Biochemist: The target is the yeast cell wall synthesis Kre9/Knh1-like N-terminal domain-containing protein from Postia placenta: MLATATLVTPLVSASGMTVNLTTPTVWMRGTNVNETWSSGVGPYNSGLFSLLLVNTNDTEVTQYTLATNVPAYYDIIHFTVPTDVPVSSNYTLQAVNLTNYEDIYDQSGTFSID

The starting nanobody, numbered sequentially along its chain, is: QVQLQESGGGLVQAGGSLRLSCAASGQTLSLYDFGWFRQAPGKEREFVALIISSDGRTYYADSVQGRFTISRDNAETTVYLQMNSLKPEDTAVYYCAAFLKYSGEPVNIYVYWGQGTQVTVSS

Structure prediction before any mutation:
Amino acid sequence: MLATATLVTPLVSASGMTVNLTTPTVWMRGTNVNETWSSGVGPYNSGLFSLLLVNTNDTEVTQYTLATNVPAYYDIIHFTVPTDVPVSSNYTLQAVNLTNYEDIYDQSGTFSID
Amino acid sequence: QVQLQESGGGLVQAGGSLRLSCAASGQTLSLYDFGWFRQAPGKEREFVALIISSDGRTYYADSVQGRFTISRDNAETTVYLQMNSLKPEDTAVYYCAAFLKYSGEPVNIYVYWGQGTQVTVSS
Repeated sequence: MLATATLVTPLVSASGMTVNLTTPTVWMRGTNVNETWSSGVGPYNSGLFSLLLVNTNDTEVTQYTLATNVPAYYDIIHFTVPTDVPVSSNYTLQAVNLTNYEDIYDQSGTFSID
Repeated sequence: QVQLQESGGGLVQAGGSLRLSCAASGQTLSLYDFGWFRQAPGKEREFVALIISSDGRTYYADSVQGRFTISRDNAETTVYLQMNSLKPEDTAVYYCAAFLKYSGEPVNIYVYWGQGTQVTVSS
């Protein structure tokens, strides 16, 4: 019996964007690094995001702002790893709404800063 | 620093065209990328178009793709937005933006905004 497929064409959200952050391997405090991502059409209108560094331990979540007003279509940003962050293996990156950091567009996997 | 002044806004009928201009002044303009954003009353400012100074690549919001074109003049002091096939939904204040892609310490992308120009598309 041949299967009959129903073709559904999703509507792409107009004027939105997506960001898909690359997960760093290991960063060293005080060194120059880059962060890359891919971008495209998605649900977020502004085309700009803030890049956060988030440290999660067993009891607390601490966030550090790495950059603001980042155009999503840049696909790369260069910066120096902050020296005032603790050594940890529980860091992630988040791309968030410029005015509401609880509105997370994307989050990287976990990585280490030594 | 960069200073930005938009011009070319106005009232146009649906299906019509307008060209916006953004005059940029300041030193080292080659370090800046430029974009157009728009804001209708009661809405968030939204991305329209971006042009990358290093290679001239352009990006557009899906809602304007194929209708709008961002460009720069040969002197790289004026950024344009050619808007064709205008719809009432394109009615907004349009802002020119300049992004300093400077890898400073700590990392900052500095954004400079013009004062905006009104575009009104009547049906």

Structural biologist: All structures and binding effects here are computed estimates, and only experiments could confirm them.

Biochemist: The first step makes two replacements in the nanobody's CDR3, Y102R and P106Y. What happens?

Structural biologist: The pair is predicted to strengthen binding and becomes the incumbent. Position 102 has no lasting target contact before or after. P106 has none either, but Y106 lies against target T65, L66 and P82 and hydrogen-bonds to D84. Nearby, binder G104 pairs backbones with target T80, and binder E105 reaches P82 and T83. The tyrosine is the likelier contributor, though this step cannot separate the two.

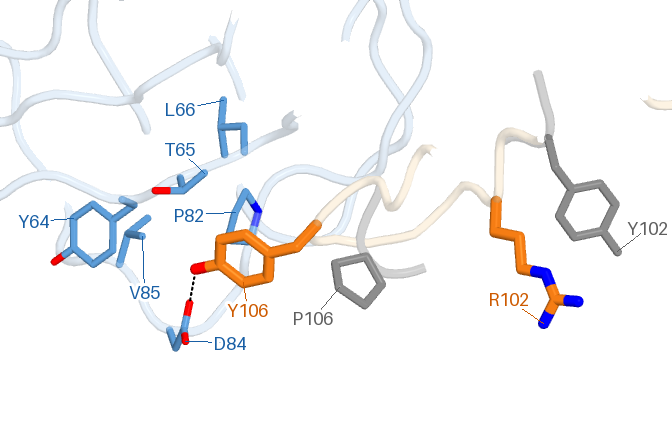
P106Y and Y102R near target T65, L66, P82 and D84, with old side chains gray, new ones orange and target residues blue. Dashes in these pictures mark polar contacts in a single prediction; some don't hold up in repeat predictions, and the text doesn't count them.

Biochemist: What about D33E, in CDR1?

Structural biologist: That is expected to hurt, so D33 stays. The aspartate both touches and hydrogen-bonds to target Y74, while the longer glutamate only touches it. Binder Y60 also loses a backbone hydrogen bond to target Y73, and new bonds from CDR3 to target T68 apparently do not compensate.

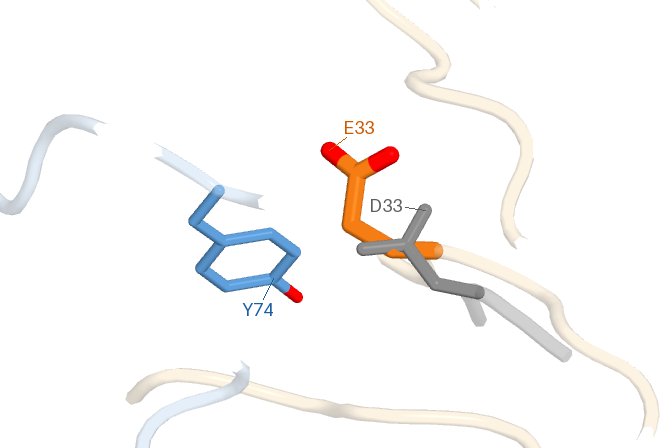
D33E beside target Y74.

Biochemist: And I52Y in CDR2, together with Y106D?

Structural biologist: This design is far less likely to bind, by the model, and both replacements are dropped. I52 rests against target Y74 and Y106 covers the patch around P82, but the variant has no reliable placement from which to read contacts. Aspartate removes a ring and could repel target D84, while tyrosine might crowd position 52. Either or both could be responsible.

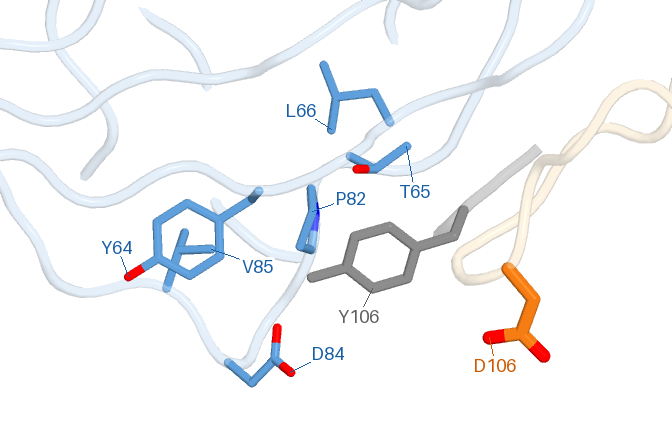
Y106D with target T65, L66, P82 and D84.

Biochemist: How does G104I fare, in CDR3?

Structural biologist: Predicted binding is about the same, and the incumbent stands. Glycine makes a backbone hydrogen bond with target T80, whereas isoleucine only grazes F79 and T80. The added hydrophobic bulk seems to find little to bury itself against.

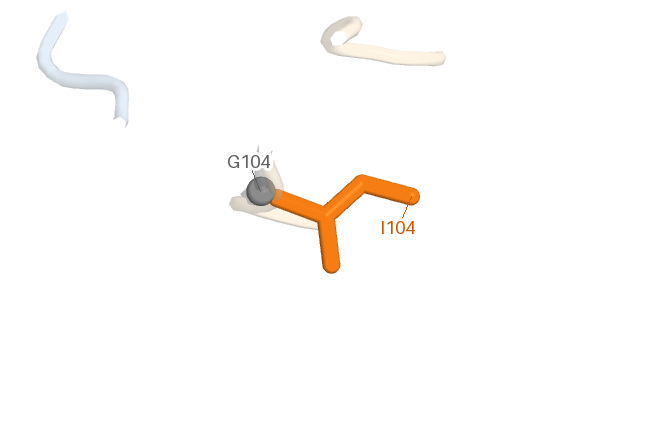
G104I, with no target residue near enough to be drawn.

Biochemist: Further along that loop, what does I109F do?

Structural biologist: It is predicted to weaken binding and is not kept. Isoleucine contacts target N69 and V70. Phenylalanine retains those, extends to P71, Y74 and I77, and adds a backbone bond with T68. However, binder F37 leaves target L48, and the bond between binder Y60 and target Y73 disappears. The ring may win its local contacts at the expense of the fit elsewhere.

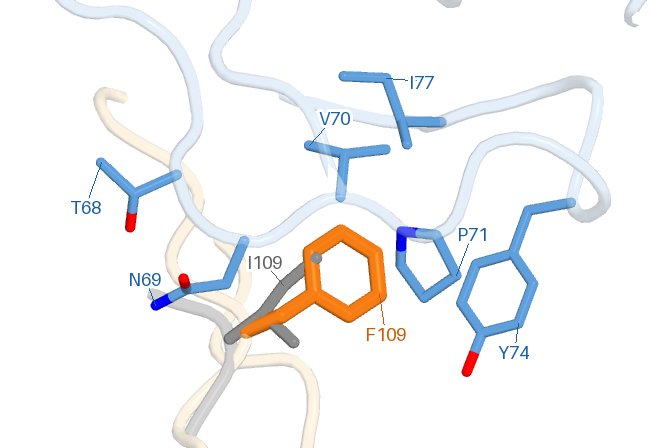
I109F among target T68, N69, V70, P71, Y74 and I77.

Biochemist: Suppose CDR2 takes I52F alone.

Structural biologist: The model makes binding less likely, so I52 remains. Both side chains lean on target Y74, so the ring gains no new partner, and binder Y60 again loses its bond to target Y73. I infer that a branched aliphatic side chain fits here better than an aromatic one.

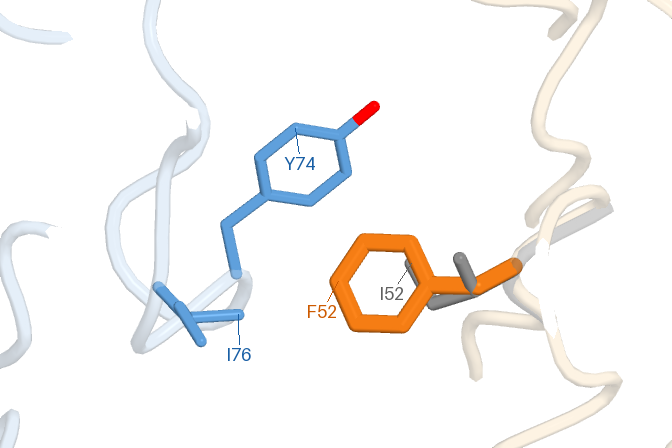
I52F near target Y74 and I76, with the old binder overlaid on the new pose.

Biochemist: What comes of L50V, also in CDR2?

Structural biologist: It is expected to hurt, and we keep leucine. L50 touches target Y74, but the shorter valine meets Y73 instead and the nanobody shifts. Binder F37 moves from target L48 to S46, and binder E46 and Y60 lose contacts, although K43 and V107 gain some. Leucine's reach probably helps seat the nanobody against Y74.

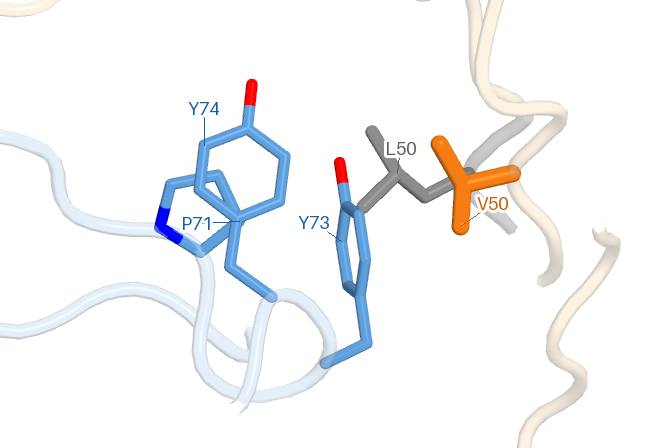
L50V with target P71, Y73 and Y74.

Biochemist: The next step is Y59P, in the same CDR. What is the prediction?

Structural biologist: Stronger binding, which makes this the incumbent. Proline lies against target Y73, as tyrosine does. The gain appears at binder R57, which now hydrogen-bonds to the backbone of target Y73 and Y74 and forms a salt bridge with D75. The smaller, rigid residue may reposition the arginine. Binder Y60 loses its bond here too, so that bond is evidently dispensable in this setting.

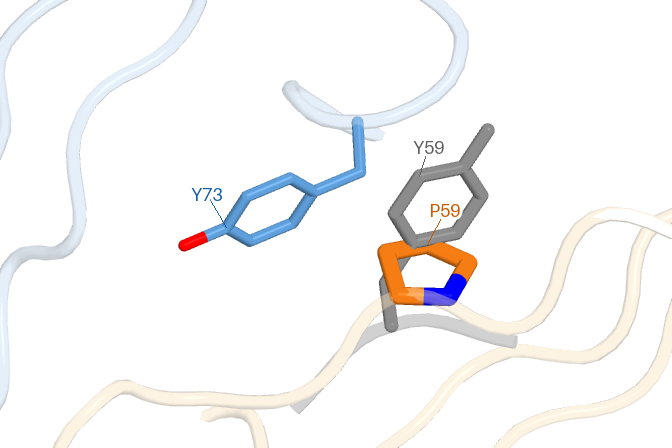
Y59P beside target Y73.

Biochemist: How does D33E behave on this background?

Structural biologist: It is again predicted to weaken binding, and aspartate is retained. This time glutamate preserves both the contact and the hydrogen bond with target Y74, so the contacts do not explain the result. Taken together, the two steps suggest that the shorter acid suits this spot, whether or not the longer one bonds.

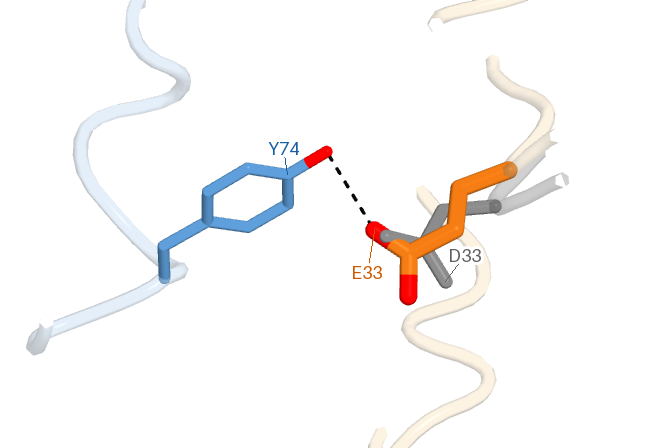
D33E on the Y59P background, beside target Y74.

Biochemist: Staying in CDR1, what about L31E?

Structural biologist: That is expected to help, and it joins the incumbent. Neither leucine nor glutamate holds a contact with the target. In CDR3, S103 and E105 gain hydrogen bonds to the backbone of target H78 and T83, respectively, while V107 loses its contact with target I77 and I109 its bond to N69. Any benefit looks indirect, and its cause is unclear.

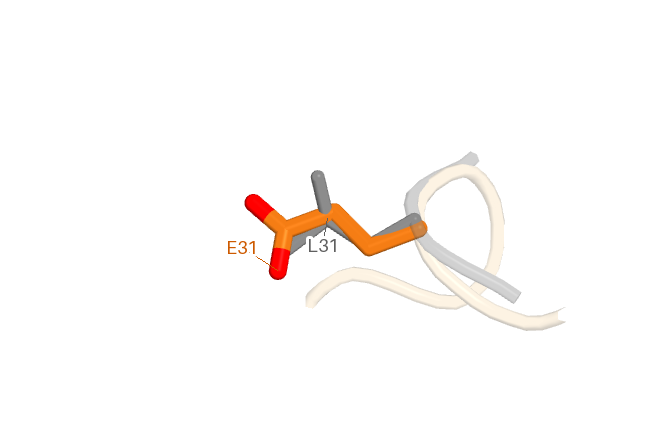
L31E, with no target residue within drawing range.

Biochemist: What happens with G104N?

Structural biologist: The nanobody becomes more likely to bind, by the model, so N104 is carried forward. Asparagine keeps glycine's backbone bond with target T80, and binder F37 trades target L48 for S46. The new side chain has no evident partner. It might favor a useful loop shape in a way isoleucine does not, but that is conjecture.

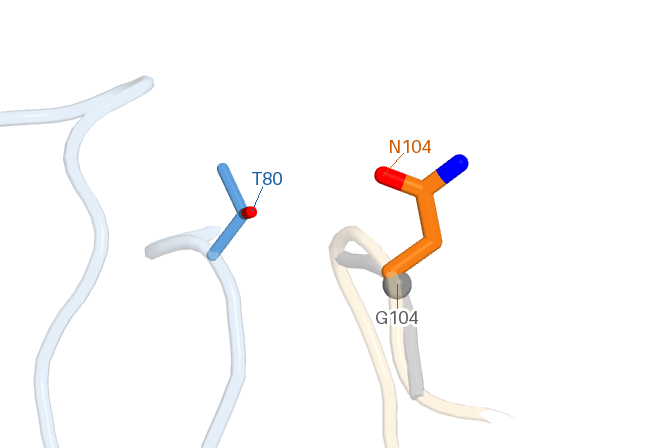
G104N next to target T80.

Biochemist: Near the start of CDR3, what does F99Y do?

Structural biologist: It is predicted to weaken binding greatly, and F99 stays. Phenylalanine touches target L48 and P71, while tyrosine keeps only P71. Framework residues K43, R45 and E46 also lose contacts with target Y44 and S46, despite some gains elsewhere. The hydroxyl may be hard to accommodate in this nonpolar spot.

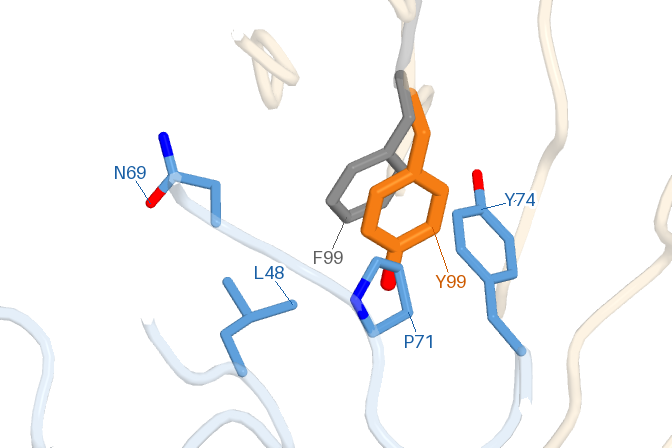
F99Y among target L48, N69, P71 and Y74.

Biochemist: And F99V at the same position?

Structural biologist: That too is expected to hurt badly and is discarded. Valine loses target L48 and only brushes P71 and Y74, while binder K43 and E46 let go of target Y44. Valine is probably too short to span L48 and P71. With the tyrosine result, this suggests a need for both phenylalanine's size and its nonpolar tip.

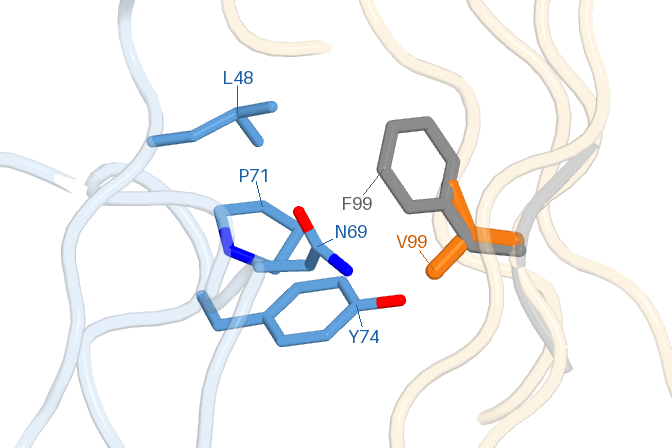
F99V with target L48, N69, P71 and Y74.

Biochemist: What is the effect of N104S?

Structural biologist: Binding becomes less likely in the model, so asparagine remains. Serine preserves the backbone pairing with target T80 and even adds a hydrogen bond to that residue. The contacts therefore do not account for the decline, and polarity alone does not seem to be what asparagine offers.

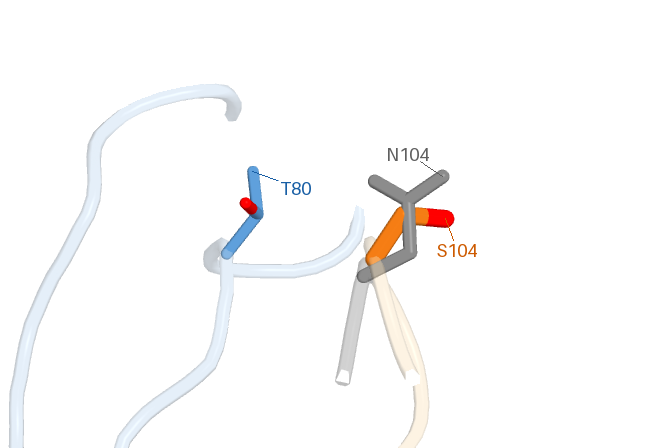
N104S next to target T80.

Biochemist: How about I109V?

Structural biologist: Predicted binding weakens, and the incumbent keeps isoleucine. Valine touches the same target residues, N69 and V70, but binder R45 and E46 lose hydrogen bonds to target S46 and Y44. Binder F37 returns from target S46 to L48, and binder K101 meets Y74. Since both a larger and a smaller residue disturb distant contacts, position 109 may help set how the nanobody sits.

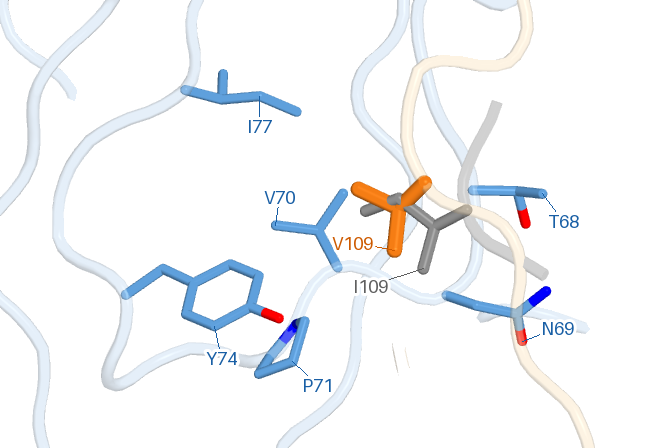
I109V near target N69, V70 and P71.

Biochemist: What does Y106N do?

Structural biologist: It is expected to hurt a great deal, so tyrosine stays. Y106 spreads over target T65, L66, P82 and D84 and hydrogen-bonds to D84, whereas asparagine only skims L66. Binder F37, R45 and F47 also lose contacts with target S46. This single replacement isolates position 106 and supports the idea that its ring anchors the loop.

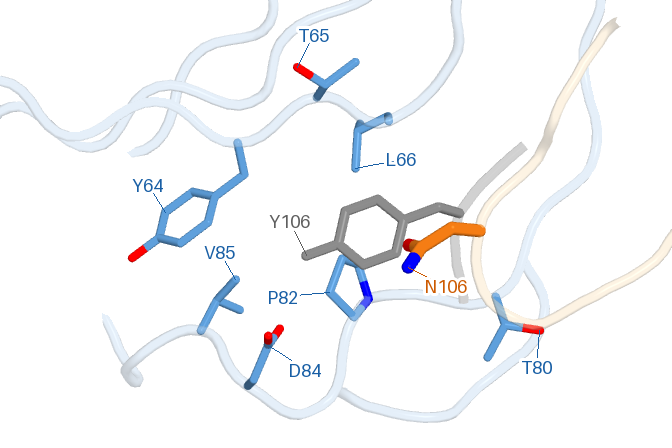
Y106N with target T65, L66, P82 and D84.

Biochemist: Which design is best overall?

Structural biologist: The one carrying L31E, Y59P, Y102R, G104N and P106Y. It is predicted to bind far better than the start, with a confidently modelled interface.

Its sequence is: QVQLQESGGGLVQAGGSLRLSCAASGQTLSEYDFGWFRQAPGKEREFVALIISSDGRTPYADSVQGRFTISRDNAETTVYLQMNSLKPEDTAVYYCAAFLKRSNEYVNIYVYWGQGTQVTVSS

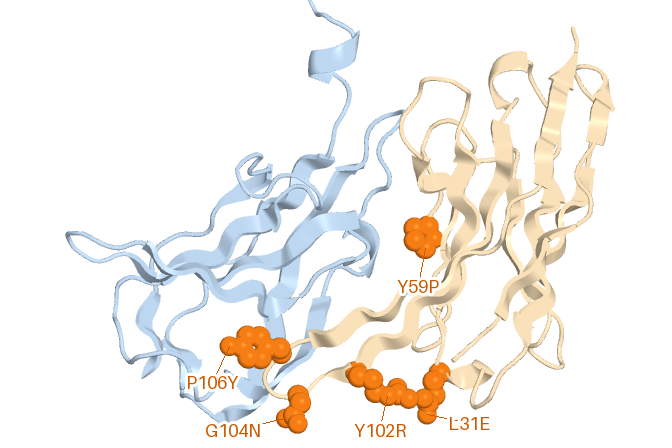
The final complex, with the target pale blue, the binder pale orange and side chains that differ from the start as orange spheres.

Biochemist: So what does this target want from a binder?

Structural biologist: The predictions favor a CDR3 that runs along the target's strands, pairing backbones with T80 through N104 and with L66 through V107. At binder position 106 they favor tyrosine, whose ring covers the patch around target L66 and P82 while it bonds to D84. Position 99 does best with phenylalanine against target L48 and P71, and position 109 with isoleucine against N69 and V70.

Around target Y73 and Y74, they favor a short acid at binder position 33, aliphatic L50 and I52, and proline at 59, with R57 reaching target D75. The framework contributes too, with F37, K43, R45, E46 and F47 holding the target loop from Y44 to S46. E31 and N104 are preferred for reasons the contacts leave open, and R102 is never assessed alone.

The predictions argue against small polar residues at 106, tyrosine or valine at 99, aromatics at 52, a longer acid at 33, serine in place of N104, shortening L50 and resizing I109. Extra local contacts are not enough, and a replacement has to be judged by its effect on the whole modelled interface.